The target is the AMP-binding enzyme C-terminal domain-containing protein from Mesangiospermae.

Target sequence: VQHDTVLECAVLGLPDEAYGEVICTIIVPKEDAKERAEQSSKPALTLEELTSWSKDKLAPYKIPTRLHVWDSLPRNAMGKVNKKELKKLLEV
Starting binder sequence: SLIEEQAKRIVREARKKYPKLSSLELMAPIIIEIMALVMPGPGPPTEEEYDKVDDMLDAAIEIMNNQ

Predicted structure:
């Protein structure tokens, strides 16, 4: 039986004063993975885990430098990730 | 579709290469492979490239959750 599954994921660029753009990844774990992370007090996925795979695959400026673990993603009526709403949620 | 076929290949190869990773752990190499496939050129990724990455991630997640 497979555990620690994923419900949704998105990747986007955010404007950044220092770098022009930083790349952000959002992961939405399924309930089983959320419960395990809460019980263990460990994040479901870490930025270090994500970026460890990037060696020799992505140019340095494309390597994600932000990671969020959320309960859901905003989607439009067509079922696509609503990037405008997502970017608003990620602003301070 | 081409997105679904590419997502199937990427998931299959990731599971074969990393058979001990959970689906959540496997998302990390899958995200990186999809980004590398979709965003190969120099320069900042385009909005169309980000949308394609998200579409391919959706397909990959469906595939993993149905296996």
């Amino acid at each position: 039986v497979q555990h620690d599954t994923v419900l949704e994921c998105a990747v986007l660029g955010l404007p950044d004063e220092a770098y022009g753009e930083v790349i952000c990844t959002i992961i939405v774990p399924k309930e089983d993975a959320k419960e395990r992370a809460e019980q263990s007090s460990k994040p479901a996925l870490t930025l270090e885990e994500l970026t460890s795979w990037s060696k020799d695959k992505l140019a340095p400026y494309k390597i994600p430098t932000r990671l969020h673990v959320w309960d859901s993603l905003p989607r439009n009526a067509m079922g696509k990730v609503n990037k405008k709403e997502l970017k608003k949620l990620l602003e301070v | 579709s081409l997105i679904e076929e590419q997502a199937k290949r990427i998931v299959r190869e990731a599971r074969k290469k990393y058979p001990k990773l959970s689906s959540l752990e496997l998302m990390a190499p899958i995200i990186i492979e999809i980004m590398a496939l979709v965003m190969p050129g120099p320069g900042p990724p385009t909005e169309e490239e980000y949308d394609k990455v998200d579409d391919m991630l959706d397909a990959a997640i469906e595939i993993m959750n149905n296996q």

Every structure and every outcome described here was computed, and none was measured in a laboratory.

In trial 1 the binder is changed by Q6->R + D54->N, with the starting design as the baseline. Q6, in helix 1, makes no lasting contact with the target. D54, in helix 3, lies against target A10, bonds through its side chain to the backbone of target V11, and forms a salt bridge with target K83. What follows for predicted binding is a clear enhancement, so both edits enter the baseline. R6 still finds no lasting partner on the target. N54 keeps A10 and the hydrogen bond to V11 but, being uncharged, gives up the salt bridge. Binder E47 now pairs with K83, which may cover that loss. The contacts don't explain a net gain, and the two edits are not separated.

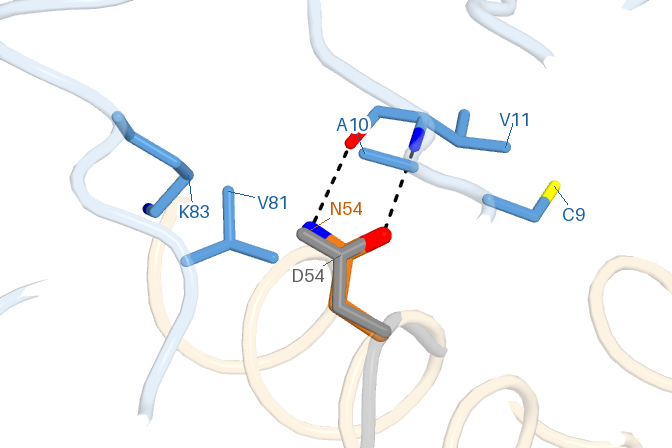
D54->N, with the old side chain in gray, the new one in orange, and target residues C9, A10, V11, V81 and K83 in blue. These views use one predicted model apiece and draw its polar contacts as dashes; a bond that most other predictions lack is treated as absent in the text.

Trial 2 is P44->R, made on the baseline that now carries R6 and N54. P44 sits in the loop between helices 2 and 3, where it only grazes target E21 and Y61. The interface with the target after P44->R is predicted to be about as stable as before, and the baseline stands. R44 rests against E21 more fully than proline did. Arginine and glutamate carry opposite charges, but no salt bridge forms, which may be why the extra contact brings no visible benefit.

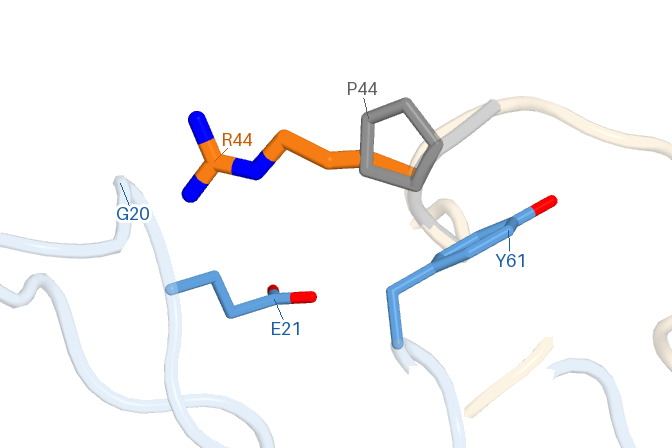
P44->R beside target residues G20, E21 and Y61.

Trial 3 moves two residues back along the same loop, to P42, which makes only marginal contact with target Y61. Mutant: P42->G; predicted classification: affinity-neutral. The baseline is unchanged. G42 gains a backbone hydrogen bond to Y61, and so does its neighbor G41. A likely reason for the even result is that glycine, while free to make this bond, is also more flexible than proline, so that one effect offsets the other.

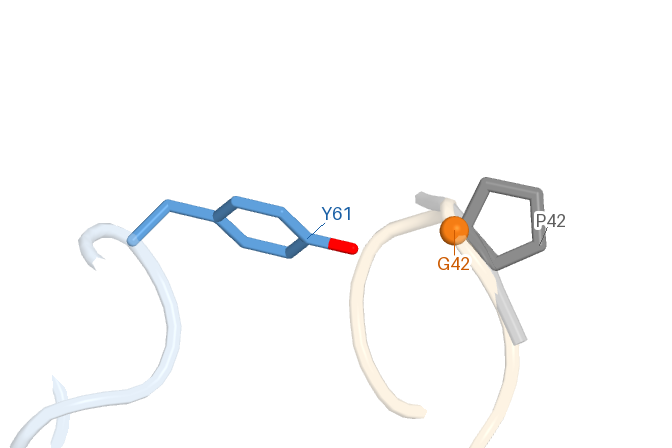
P42->G beside target residue Y61.

In trial 4 the binder is changed by L24->K + V53->P. L24, in helix 2, shares a backbone-to-backbone hydrogen bond with target D4 and lies against D4, V6 and A44. V53, in helix 3, rests on target V11. What follows for predicted binding is a large impairment, and neither edit is kept. K24 holds on to A44 only, and the backbone bond to D4 is gone. P53 still meets V11, but nearby contacts thin out: S23 leaves T5, M27 leaves C9 and M35 leaves V11. Either edit could be at fault, since lysine puts a charge where a greasy side chain was and proline fits poorly inside a helix.

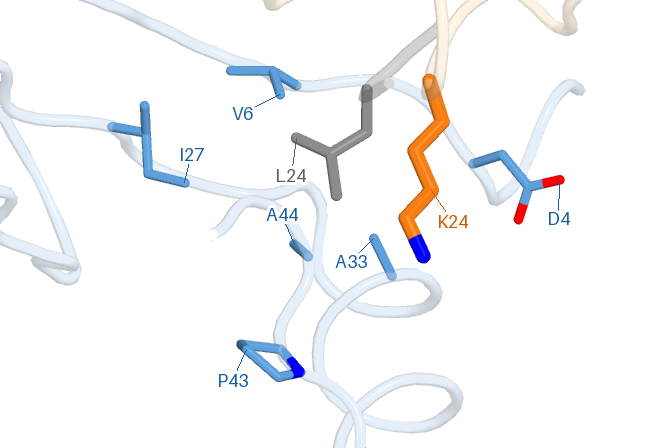
L24->K beside target residues D4, V6, I27, A33, P43 and A44.

Trial 5 is M39->Q + Y50->G. M39, in the loop after helix 2, makes a backbone hydrogen bond to target K62 and lays its side chain against the same residue. Y50, in helix 3, covers target V11, L12 and G13 and hydrogen-bonds to E21. The interface with the target after this pair of edits is predicted to be less stable, so the baseline stays. Q39 keeps the backbone bond but not the side-chain contact, while G50 keeps no lasting contact at all. M35 also leaves I23, V53 leaves V11, and E47 loses its salt bridge with K87. The missing tyrosine ring is the larger visible loss, though the pair alone can't prove it is the cause.

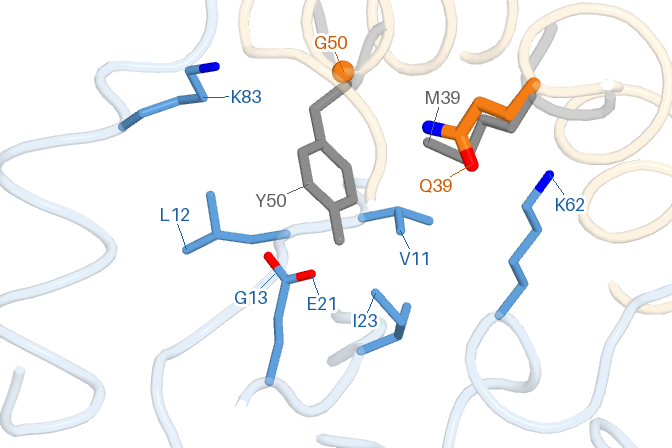
M39->Q + Y50->G beside target residues V11, L12, G13, E21, I23, K62 and K83.

Trial 6 returns to P44, the loop residue that skims target E21 and Y61. Mutant: P44->D; predicted classification: affinity-neutral. The baseline stands. D44 sits against E21, and two negative charges that close should repel. That no loss appears suggests that this spot is open enough for the side chains to ease apart or stay surrounded by water.

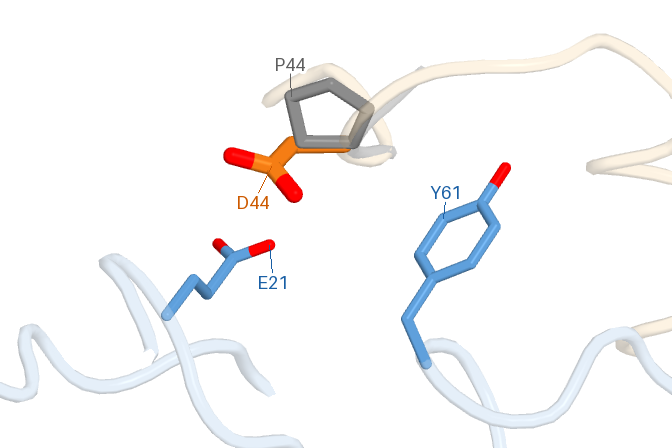
P44->D beside target residues E21 and Y61.

In trial 7 the binder is changed by E47->K + D58->P, both in helix 3. E47 forms salt bridges with target K83 and K87 and makes a backbone hydrogen bond to K83. D58 forms a salt bridge with target R75. What follows for predicted binding is a plain impairment, and the baseline is kept. Neither K47 nor P58 holds a lasting contact. Farther off, M27 leaves C9, I31 leaves L50 and N54 leaves A10. A lysine facing two target lysines should be repelled, and a proline may disturb the helix. The trial doesn't say which matters more.

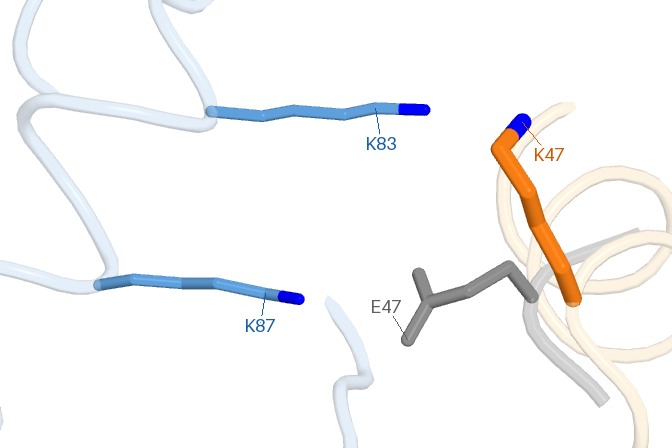
E47->K beside target residues K83 and K87.

Trial 8 is M35->G + I61->A. M35, near the end of helix 2, fills a greasy pocket formed by target V11, I23, L58 and P64. I61, in helix 3, covers target V6, E8 and C9. The interface with the target after these edits is predicted to be far less stable, and the baseline doesn't move. G35 only brushes L58, and A61 has slight contact with V6, L7 and E8. I31 also leaves C9. The likely reason is lost greasy contact, since both new side chains are much smaller, but the shares of the two positions remain unknown.

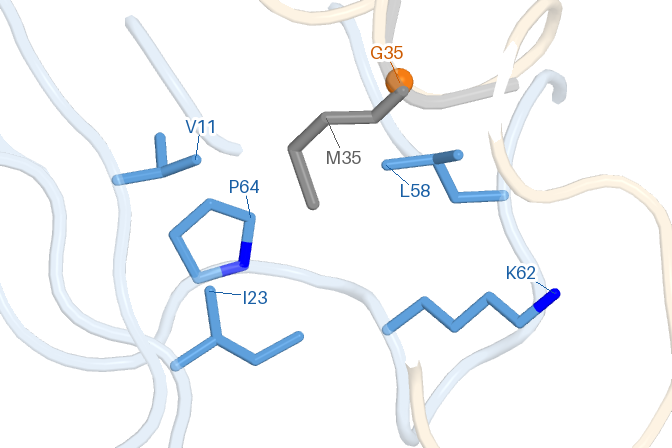
M35->G beside target residues V11, I23, L58, K62 and P64.

Trial 9 tests Y50 by itself, again removing the ring that lies over target V11, L12 and G13 and the hydrogen bond to E21. Mutant: Y50->G; predicted classification: strongly affinity-reducing. The baseline stays with tyrosine. G50 has only faint contact with K83, while M35 leaves I23 and E47 loses K87. With no second edit to share the blame, the loss belongs to Y50->G. Glycine offers neither a surface to cover the greasy patch nor a side-chain hydrogen bond, which probably accounts for it.

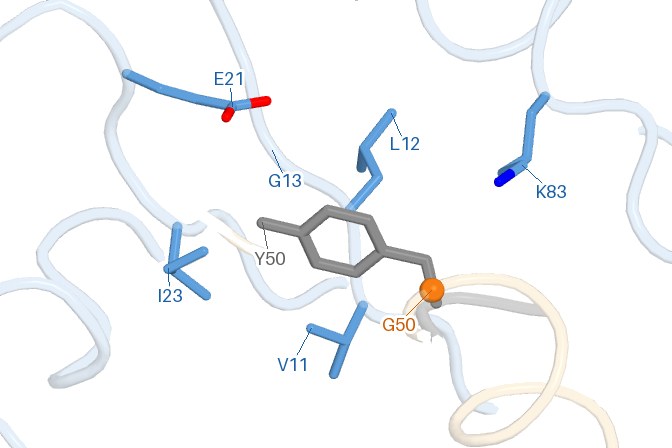
Y50->G beside target residues V11, L12, G13, E21, I23 and K83.

In trial 10 the binder is changed by M27->D. M27 is in helix 2, with its side chain against target V6 and C9. What follows for predicted binding is a plain impairment, and the methionine stays in the baseline. D27 gains a hydrogen bond to target T5 and still touches V6, but it loses C9, and neighboring L24 leaves D4 and V6. The new polar bond evidently doesn't pay for the change, probably because a charged side chain is costly to bury against greasy residues.

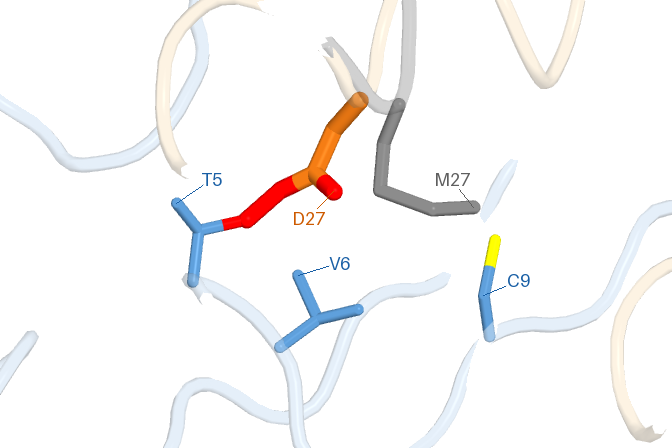
M27->D beside target residues T5, V6 and C9.

Trial 11 is Y50->F + L57->A. Y50 has the contacts already described, to target V11, L12, G13 and E21. L57, one of the greasy residues of helix 3, rests on target C9. The interface with the target after both edits is predicted to be less stable, so the baseline is retained. F50 still covers V11, L12 and G13 and adds I23, but without a hydroxyl it can't bond to E21. A57 hardly reaches C9, and M27 and I31 leave C9 too. The lost hydrogen bond and the smaller side chain at 57 are both plausible causes, and nothing here separates them.

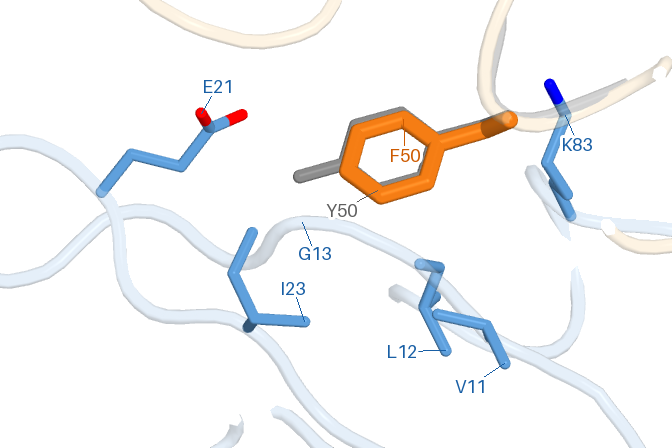
Y50->F beside target residues V11, L12, G13, E21, I23 and K83.

Trial 12 is P40->L + E47->G. P40, in the loop after helix 2, just grazes target K62. E47 has its salt bridges with target K83 and K87 and its backbone bond to K83. Mutant: P40->L + E47->G; predicted classification: affinity-neutral. The baseline stands. L40 does no more than proline did, and M39 leaves K62. G47 keeps the backbone bond but loses both salt bridges. The likely reading is that these salt bridges, exposed to water, add little, although a small gain from L40 could be hiding a small loss.

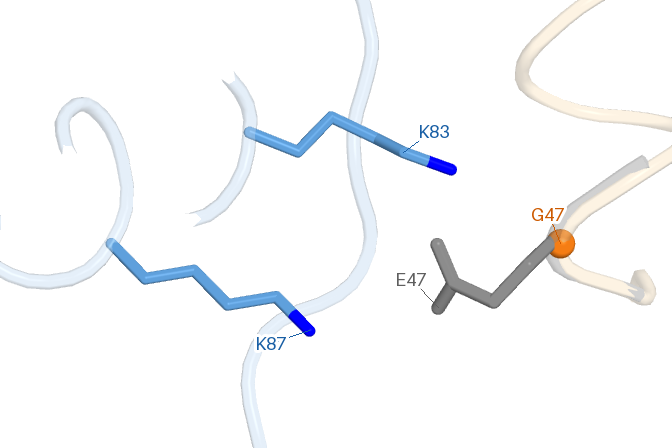
E47->G beside target residues K83 and K87.

In trial 13 the binder is changed by Y50->H + D51->N. Y50 again brings its contacts to target V11, L12, G13 and E21, and its neighbor D51 forms a salt bridge with target K83. What follows for predicted binding is a plain impairment, and the baseline is unchanged. H50 keeps L12 and the hydrogen bond to E21 but loses V11 and G13. N51 holds K83 by a hydrogen bond in place of the salt bridge, and M35 leaves I23 and P64. Histidine is smaller and more polar than tyrosine, so poorer cover of the greasy patch is a likely contributor, with the lost charge at 51 a second candidate.

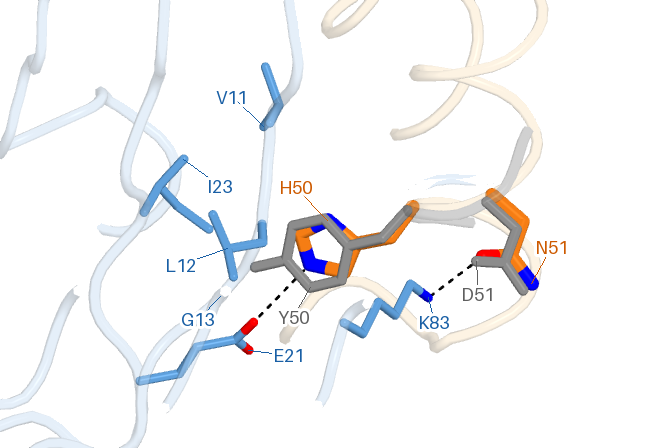
Y50->H + D51->N beside target residues V11, L12, G13, E21, I23 and K83.

Trial 14 is D51->E, at the helix 3 position that pairs with target K83. The interface with the target after D51->E is predicted to be about as stable as before, and aspartate remains in the baseline. E51 forms its salt bridge with K80 instead of K83. Glutamate has the same charge on a longer side chain, and trading one lysine for another probably leaves the balance where it was.

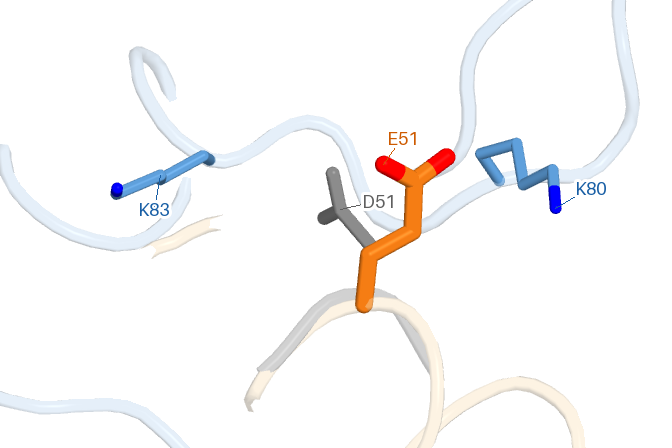
D51->E beside target residues K80 and K83.

Trial 15 is M27->Y + D55->E. M27 lies against target V6 and C9 from helix 2, and D55, in helix 3, forms a salt bridge with target K80. Mutant: M27->Y + D55->E; predicted classification: affinity-reducing. The baseline keeps both original residues. E55 holds K80 just as aspartate did. Y27 touches T5 and V6 but loses C9, while S23 leaves T5, L24 leaves V6 and M39 leaves K62. Suspicion therefore falls on tyrosine, perhaps too bulky for this site, but the pair doesn't isolate it.

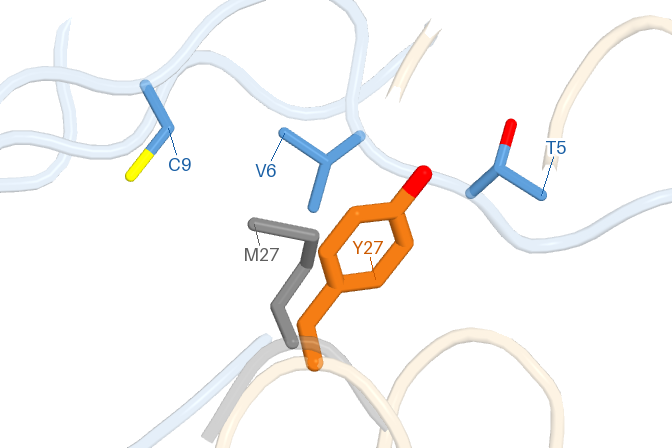
M27->Y beside target residues T5, V6 and C9.

In trial 16 the binder is changed by Y18->M + I61->K. Y18, in the loop before helix 2, rests on target W53. I61 covers target V6, E8 and C9 from helix 3. What follows for predicted binding is a plain impairment, and neither edit is carried forward. M18 stays on W53. K61 loses all of isoleucine's contacts and ends up near target R75, another positive charge. L24 also loses its backbone bond to D4. Burial lost at 61, with repulsion added, is the likelier cause, pending a test of either edit alone.

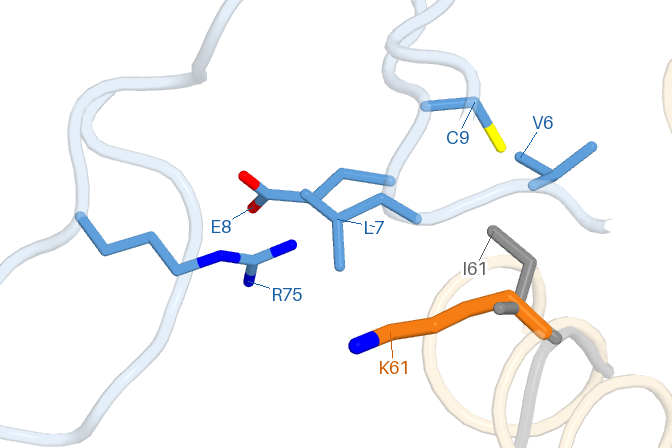
I61->K beside target residues V6, L7, E8, C9 and R75.

Trial 17 is Y18->M alone, at the loop position that rests on target W53. The interface with the target after Y18->M is predicted to be more stable, by a clear margin, and M18 joins R6 and N54 in the baseline. It also places the loss in trial 16 on I61->K. M18 still lies against W53, A28 moves off that tryptophan, and binder E25 comes near target E49, a like charge. None of this explains a gain. Methionine's flexibility may let it settle better on the tryptophan, but that is only a guess.

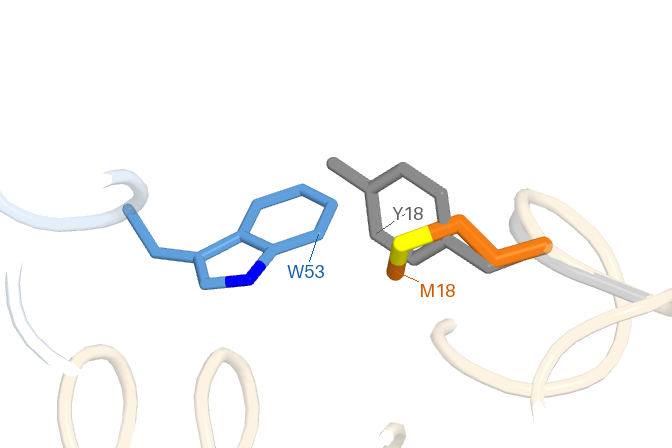
Y18->M beside target residue W53.

Trial 18 makes an edit at P44, which skims target E21 and Y61, on the baseline that now includes M18. Mutant: P44->R; predicted classification: affinity-neutral. The baseline stays as it is. R44 lies against G20 and E21, again without a salt bridge. The result matches that of the same edit in trial 2, and probably has the same cause: contact at an exposed edge that adds little.

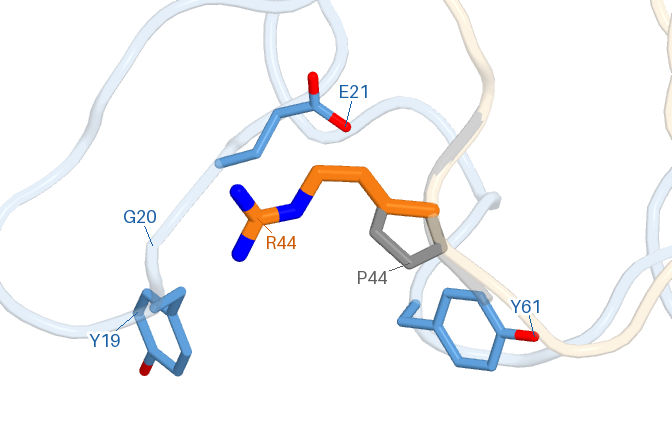
P44->R beside target residues Y19, G20, E21 and Y61.

The best design overall is the baseline from trial 17, which carries Q6->R, Y18->M and D54->N and is predicted to bind far better than the starting design.

Final binder sequence: SLIEERAKRIVREARKKMPKLSSLELMAPIIIEIMALVMPGPGPPTEEEYDKVNDMLDAAIEIMNNQ

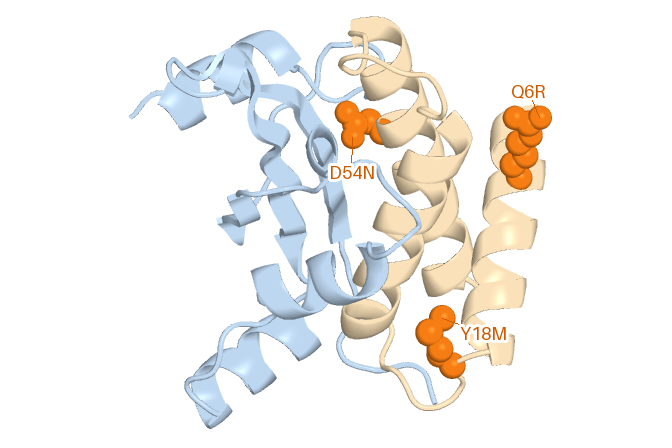
The whole final complex, with the target in pale blue, the binder in pale orange, and the side chains that differ from the start as orange spheres.

What this target wants, as far as the predictions show, is a greasy face on helices 2 and 3 with acids around it. Position 50 is the clearest case. Its tyrosine covers target V11, L12 and G13 and bonds to E21, and glycine alone there is predicted to be very costly. Phenylalanine and histidine also came out worse, though each arrived with a second edit. Position 61 favors a greasy side chain over V6 and C9, and lysine is a poor choice. Position 27 favors methionine: aspartate alone is worse, and tyrosine is doubtful. Positions 24, 35, 53 and 57 also have greasy contacts worth keeping, but their edits were tested only in pairs. At 18, methionine is favored over tyrosine against W53.

Around that core, acids at 47, 51, 55 and 58 face target K83, K87, K80 and R75. The predictions favor a negative charge at 51, where aspartate and glutamate do equally well. Position 47 looks forgiving of glycine, but lysine is best avoided there. Asparagine at 54 belongs to a winning pair, so its own share is unknown.

The loop from 39 to 43 holds target K62 and Y61 largely through its backbone, and side chains at 42 and 44 appear to matter little. Effort is better spent on the greasy core, avoiding buried charges, shrunken side chains and prolines within the helices, though the proline warning rests only on paired edits.